The target was a heavy-metal-associated domain-containing protein from Acidobacteriota: MRENVVTRLIAPEVVCDGCVNSIKKALSNIKGISKIDVEIQTKTVTIEHSPEITKGQISKALEEIGYSTQ

The starting design was an antibody Fv: VH: EVQLVESGGGLVKPGGSLKLSCAASGFTFSDYEMSWVRQTPEKRLEWVAMISRDGSEKYYPDSVKGRFTISRDNAKNTLYLQMSSLRSEDTAMYYCARDNGLGDFEYWGQGTLVTVSS VL: DIQMTQSPASQSASLGESVTITCLASQTVFDELAWYQQKPGKSPQLLIYAADKLADGVPSRFSGSGSGTKFSFKISSLQAEDFVSYYCQQYFYRAKTFGGGTKLEIK

Folding the sequences together gives this model.
């Protein structure tokens, strides 16, 4: 069994439910992502995914819909 | 009842500046994201600025980035749009709009007309 | 920016008929699409959000459907007040974009 990896990103522009909905939909479209948590108070996007998915792919997906990541 | 009342529109020459205001009432202003949306003489609708509830995050399309600044004063229940380096293509009716929290706009003001002309 | 292509630009119809307006998104917007009505001299009013959900107080003769890139807006049993303009808007992308509009005219 390949172990899933957890990636955490800071997205400072996450301030609303619409932001959360769009991020979850964009990331859910990526095969290999199993869990997505977005916390507005901490601006943190937490993703559980298979190891072949990279932090760069996740960041690029968020940037394409308008959210910068740190 | 939710009310949004824009003001500050007028005639300005290219390269000029103008500051729009939107007075909000009938709701807790600081709980909502706000946007400016404009309608051109050709009747096209264009979103031009967004501001977060506390004013800390702002977002603009490329067409106005660097020329327009959205701001808010939550103590005065007022939204602002500072426009500079105005061009003829900025001629439009400017609407203040309240975000439903999802990105669609349920409440709009009546608009204030900005005309940029020599 | 994502482009929203709305068609037709204008449509003629008679009272009591049904009409359908289409929006095409250049990339998926999932179900994050709204429809607005705009009467002459007035600001837009939200009719449909989330592609198919009626906003409060909107008559049931208005409906929306679609997901992804293709969306339809339908008015059944046209009333005199329905002969105005309509716009779609995507709100999936942070930069919101609107369709070019459809003017509905009485025949």
């Amino acid at each position: 069994m390949r172990e899933n990896v957890v990636t955490r990103l800071i997205a400072p522009e996450v301030v609303c439910d619409g932001c959360v909905n769009s991020i979850k939909k964009a990331l859910s479209n990526i095969k290999g992502i199993s869990k997505i948590d977005v916390e507005i108070q901490t601006k943190t996007v937490t993703i559980e995914h298979s190891p072949e998915i990279t932090k760069g792919q996740i960041s690029k997906a968020l940037e394409e819909i308008g959210y910068s990541t740190q | 009842e939710v009310q949004l009342v824009e003001s500050g529109g007028g005639l300005v020459k290219p390269g000029g500046s103008l500051k729009l205001s939107c007075a909000a009432s009938g709701f807790t202003f600081s709980d909502y994201e706000m946007s400016w949306v404009r309608q051109t003489p050709e009747k096209r609708l264009e979103w031009v600025a967004m501001i977060s509830r506390d004013g800390s995050e702002k977002y603009y399309p490329d067409s106005v980035k660097g020329r327009f600044t959205i701001s808010r004063d939550n103590a005065k229940n007022t939204l602002y749009l500072q426009m500079s380096s105005l061009r003829s293509e900025d001629t439009a009716m400017y609407y203040c709009a309240r975000d439903n929290g999802l990105g669609d706009f349920e409440y709009w003001g009546q608009g204030t007309l900005v005309t940029v002309s020599s | 920016d994502i482009q929203m292509t709305q068609s037709p630009a204008s449509q003629s119809a008679s009272l009591g008929e049904s009409v359908t307006i289409t929006c095409l998104a250049s990339q998926t917007v999932f179900d994050e699409l709204a429809w607005y009505q705009q009467k002459p001299g007035k600001s837009p009013q939200l009719l449909i959000y989330a592609a198919d959900k009626l906003a409060d107080g909107v008559p049931s003769r208005f409906s929306g459907s679609g997901s992804g890139t293709k969306f339809s807006f339908k008015i059944s049993s046209l009333q005199a007040e329905d002969f105005v303009s309509y716009y779609c808007q995507q709100y999936f992308y942070r930069a919101k974009t609107f369709g070019g509009g459809t003017k509905l005219e009485i025949k």

Numbering runs sequentially along each chain; binder residues are marked VH or VL, and unmarked residues are the target's. The site comprised helical stretches within Asp17–Asn29 and at Glu64–Ile65, with loop residues Pro12, Glu13, Val15, Cys16, Gly66 and Tyr67. VH lay mainly along Glu13–Gly18, and VL along Ser22–Asn29 and Glu64–Tyr67. All structures and changes in binding were computed, not measured.

The first design, VL D31N/E32Y, ranked lower than the start. Both original acids had formed salt bridges with Lys25, and VL Glu32 had also hydrogen-bonded to Ser22. The edits removed both charges and added a bulky phenol, but the variant had no reliable pose to show which change mattered.

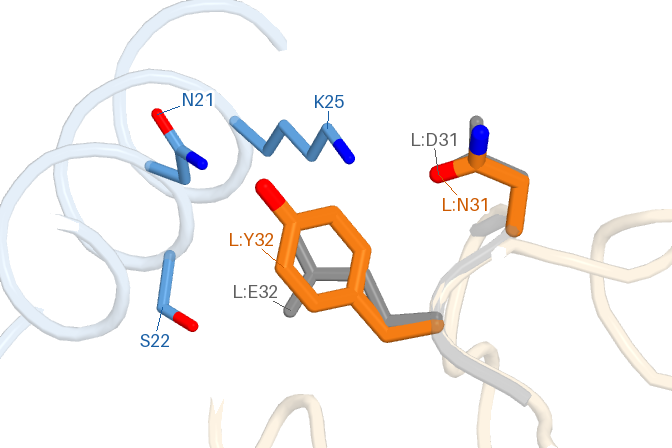
VL D31N/E32Y overlaid on the earlier pose near Asn21, Ser22 and Lys25, with old side chains gray, new ones orange and target residues blue. Here and below, any dashes link polar atoms that lie close in one sampled model; a bond that most other predictions lack is treated as absent in the text.

VH E57R with VL F30G was expected to be a weaker binder. VH Glu57 had sat close to the like-charged Glu13, while VL Phe30 had rested on Lys25 and Asn29. Arginine offered a complementary charge, but glycine gave up the ring's packing. The complex could not be modelled with confidence, and neither edit could be judged separately.

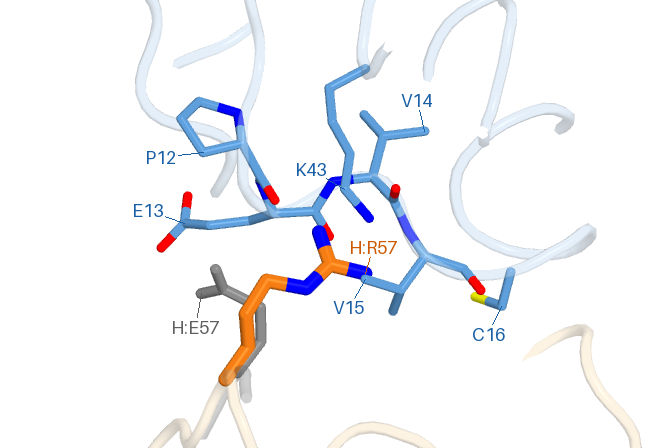
VH E57R overlaid on the earlier pose near Glu13 and Val15.

VL F30E/F92Y was inferior by the score. VL Phe92 had lain against Ser22, Ala26 and Ile65, with a backbone hydrogen bond to Ser22. A hydroxyl may suit that largely nonpolar patch poorly, or the loss of the VL Phe30 ring may have been costly; the uncertain pose left both possibilities open.

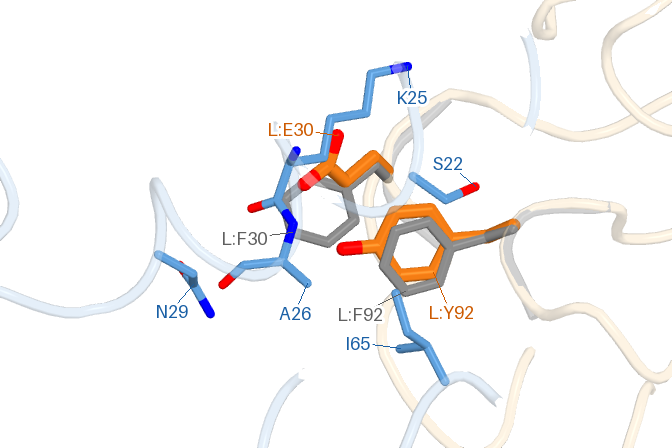
VL F30E/F92Y overlaid on the earlier pose beside Ser22, Lys25, Ala26, Asn29 and Ile65.

VH G101Q was predicted to be deleterious. This CDR-H3 glycine had made a backbone-to-backbone hydrogen bond with Gly18, and the variant had no dependable placement. Such a close approach of main chains may leave little room for a side chain.

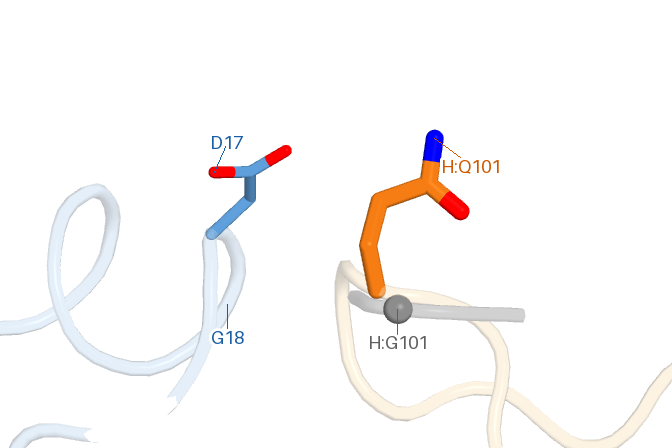
VH G101Q overlaid on the earlier pose at Asp17 and Gly18.

VH G101S ranked lower, again without a trustworthy pose. That even serine was unfavorable suggested that the bond to Gly18 relied on glycine's small size or its unusual backbone freedom.

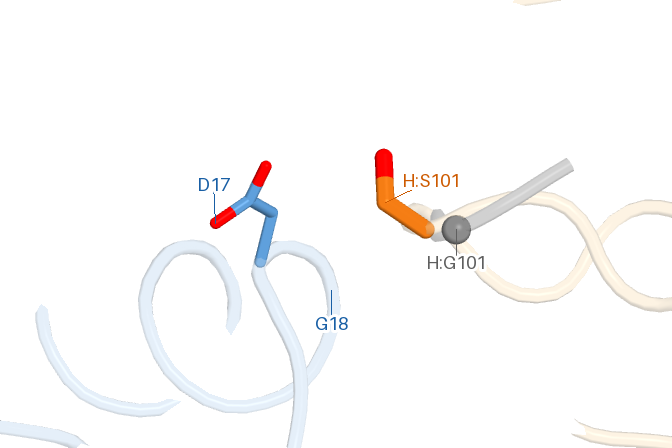
VH G101S overlaid on the earlier pose at Asp17 and Gly18.

VH E57D/L102H was expected to bind more weakly. Aspartate kept a negative charge at the position facing Glu13, and histidine put a polar ring where VH Leu102 had packed against Asp17. The new contacts were too uncertain to explain the decline.

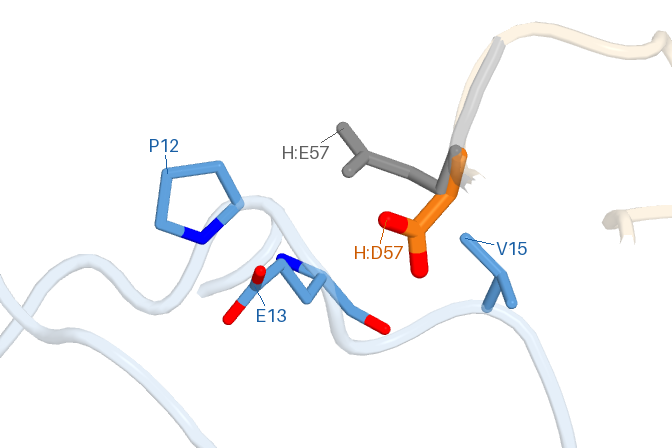
VH E57D overlaid on the earlier pose near Pro12, Glu13 and Val15.

VH L102M/D104Y was far superior by the score and became the incumbent. VH Met102 kept leucine's contact with Asp17 and also reached Gly18, perhaps because an unbranched, flexible chain fits the start of the helix more closely. Neither aspartate nor tyrosine at VH 104 touched the target consistently, so any effect there was probably indirect. The contacts did not explain so large a gain, and neither edit was tested alone.

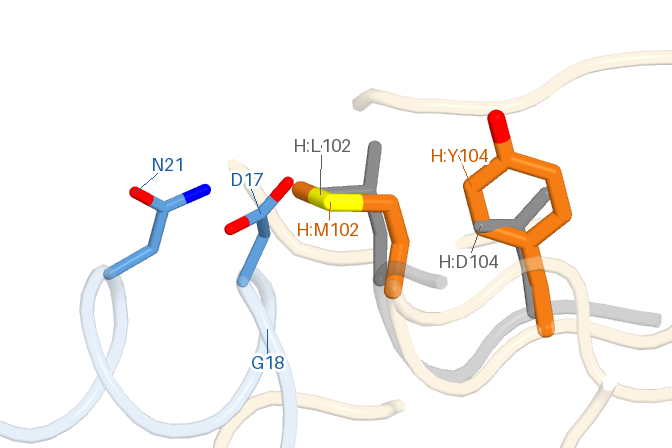
VH L102M/D104Y with Asp17, Gly18 and Asn21.

On that background, VL R94S was predicted to be strongly deleterious. VL Arg94 in CDR-L3 had packed against Glu13, Gly66 and Tyr67, formed a salt bridge with Glu13, and hydrogen-bonded to the backbones of Ile65 and Gly66. The variant lacked a credible pose; serine was probably too short to span these two target loops.

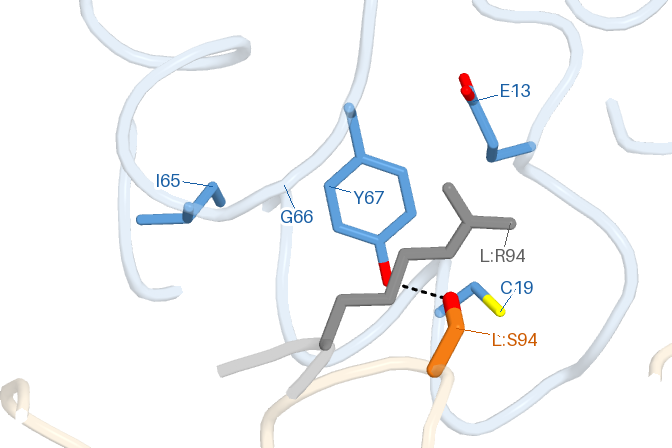
VL R94S with Glu13, Ile65, Gly66 and Tyr67.

VH Y59F was predicted to be neutral and was not kept. The CDR-H2 tyrosine had only grazed Gly66, and phenylalanine made no lasting contact, so the hydroxyl seemed to contribute little in this incumbent.

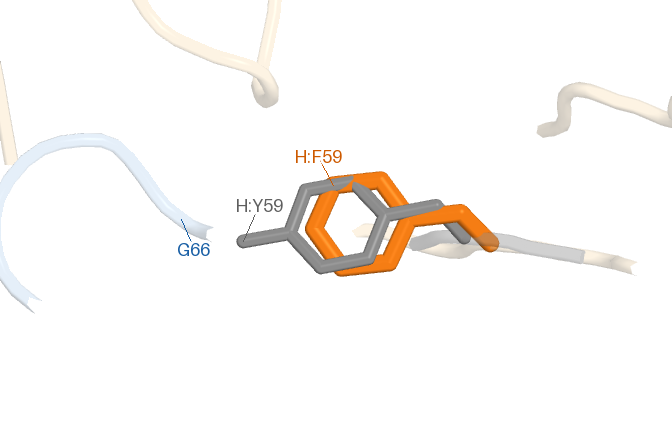
VH Y59F near Gly66.

VH E33L with VL E32F ranked higher, and both edits were carried forward. VH Leu33 packed on Cys16 as glutamate had, but offered the sulfur a nonpolar neighbor. VL Phe32 traded the Ser22 hydrogen bond and Lys25 salt bridge for packing across Asn21, Ser22 and Lys25. Nearby, VL Phe92 gained contact with Lys25, VL Asp31 lost its salt bridge, and VH Glu57 no longer placed its charge near Glu13. Nonpolar packing may have outweighed the lost ion pairs, though the credit could not be divided. The earlier tyrosine at VL 32 had come with a different partner edit, so the two rings were not directly comparable.

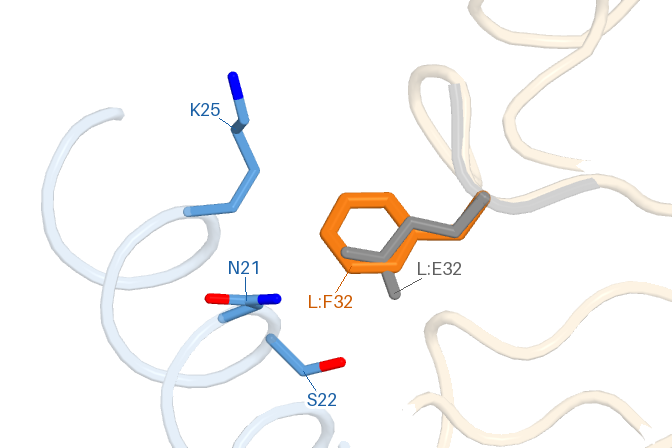
VL E32F against Asn21, Ser22 and Lys25.

VL Y93M was inferior to the new incumbent by the score. Tyrosine had covered both Glu64 and Ile65, whereas methionine reached only Ile65. The broad ring probably suited this helix end better than a narrow chain.

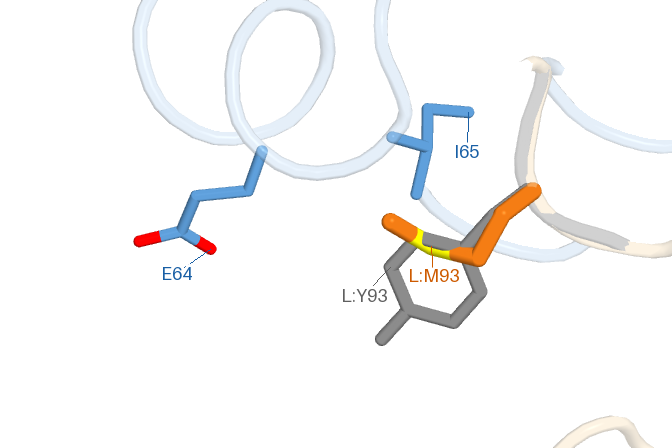
VL Y93M beside Glu64 and Ile65.

VH G101Y with VL F30N was expected to be a much weaker binder. It put a large ring at the close backbone approach to Gly18 and removed the one lying on Lys25 and Asn29. No convincing pose emerged. Crowding at VH 101 would fit the earlier single edits, but either change could have contributed.

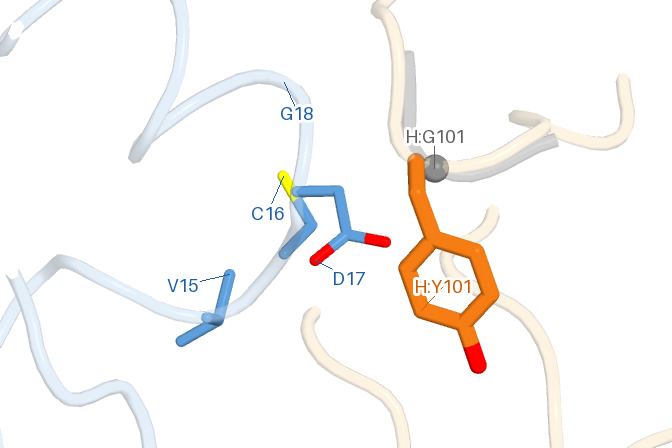
VH G101Y overlaid on the earlier pose along Val15, Cys16, Asp17 and Gly18.

VH L33P with VL R94H ranked far lower. Proline lost the packing on Cys16, and VH Arg53 lost its hydrogen bond to the Val15 backbone, possibly because proline distorted the neighboring loops. VL His94 retained arginine's packing and backbone hydrogen bonds but lacked the Glu13 salt bridge. This pair alone could not show which loss mattered more.

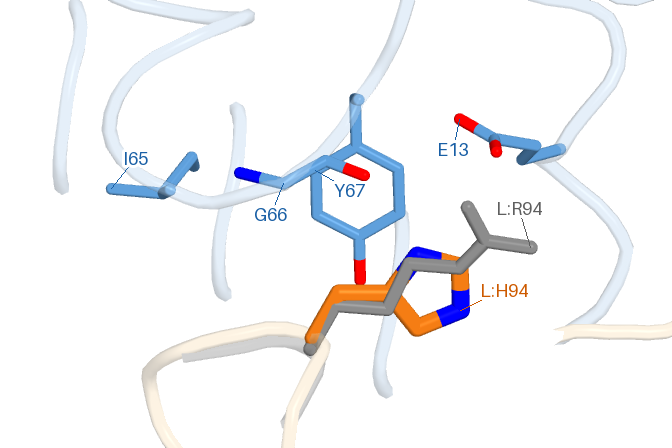
VL R94H with Glu13, Ile65, Gly66 and Tyr67.

VH E57V was predicted to be beneficial and gave the next incumbent. Glutamate had by then been packing only on Val15; valine touched both Val15 and Glu13. A compact, uncharged side chain plausibly suited this loop, where a hydrophobic residue sits close to an acid.

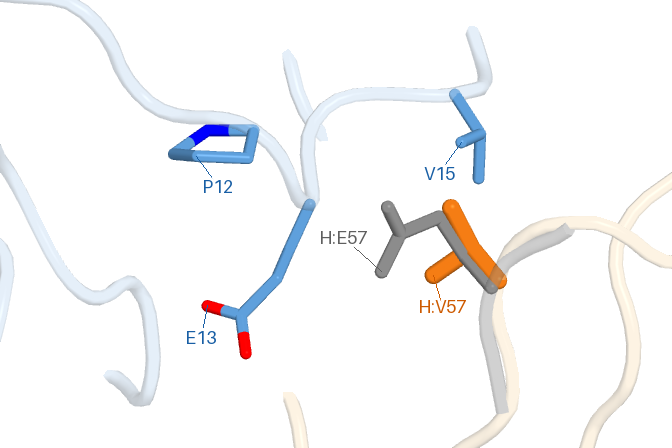
VH E57V against Pro12, Glu13 and Val15.

VH G101S with VL R94G was greatly inferior by the score and could not be placed reliably. It added a side chain opposite Gly18 and removed the one spanning Glu13, Gly66 and Tyr67. Both changes echoed unfavorable single edits, so both probably played a part.

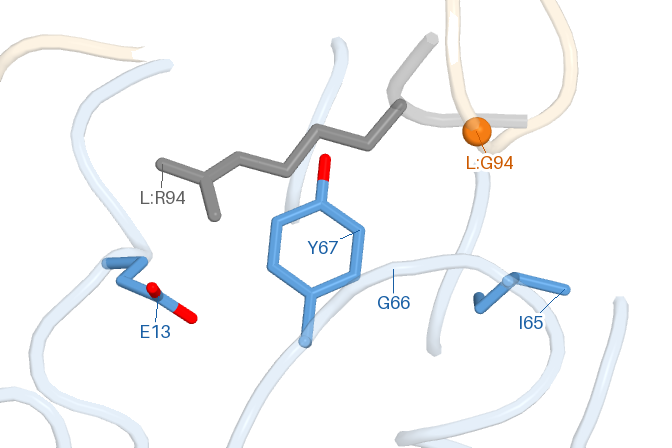
VL R94G overlaid on the earlier pose near Glu13, Ile65, Gly66 and Tyr67.

VL R94H alone ranked about level with the incumbent, which stayed in place. Histidine again kept the packing and the bonds to the Ile65 and Gly66 backbones without the salt bridge. VH Tyr59 now packed on Glu13 and hydrogen-bonded to the Gly66 backbone, perhaps compensating. Bulk and hydrogen bonding thus seemed more important at VL 94 than charge. The result also pointed to VH L33P as the likelier cause of the earlier large drop, although the backgrounds differed at VH 57.

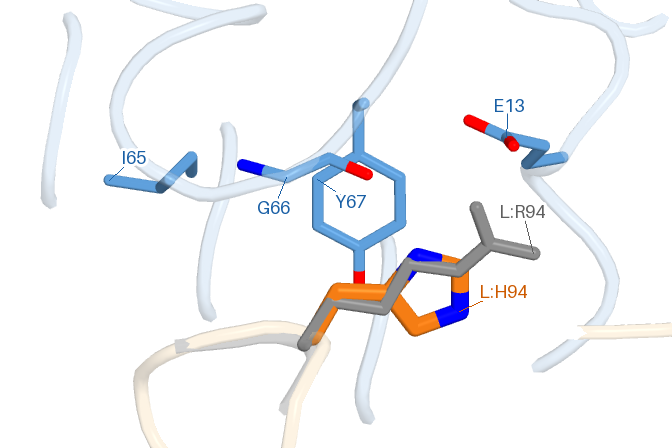
VL R94H beside Glu13, Ile65, Gly66 and Tyr67.

The best design carried VH E33L/E57V/L102M/D104Y and VL E32F, had a confidently modelled interface, and was expected to be a much stronger binder than the start: VH: EVQLVESGGGLVKPGGSLKLSCAASGFTFSDYLMSWVRQTPEKRLEWVAMISRDGSVKYYPDSVKGRFTISRDNAKNTLYLQMSSLRSEDTAMYYCARDNGMGYFEYWGQGTLVTVSS VL: DIQMTQSPASQSASLGESVTITCLASQTVFDFLAWYQQKPGKSPQLLIYAADKLADGVPSRFSGSGSGTKFSFKISSLQAEDFVSYYCQQYFYRAKTFGGGTKLEIK

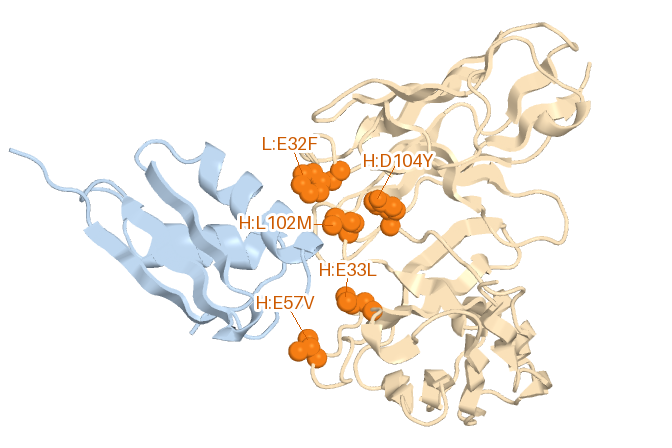
The whole final complex, with the target pale blue, the binder pale orange and side chains that differ from the start as orange spheres.

For this target, the predictions favored close packing around a set of backbone hydrogen bonds. On VH, that meant glycine at 101 opposite Gly18, valine at 57 against Glu13 and Val15, and leucine at 33 on Cys16, with VH Arg53 bonding to the Val15 backbone. VH Met102 on Asp17 was favored together with VH Tyr104. On VL, it meant aromatic rings at 30, 32 and 92 along the Asn21–Asn29 helix, tyrosine at 93 over Glu64 and Ile65, and a large hydrogen-bonding residue, arginine or histidine, at 94. Support for VH 33 and for VL 30, 32 and 92 came only from paired edits. The salt bridges to Lys25 and Glu13 appeared replaceable. The predictions argued against a side chain at VH 101, a small residue at VL 94, loss of the ring at VL 93 and, less certainly, proline at VH 33 or loss of the ring at VL 30.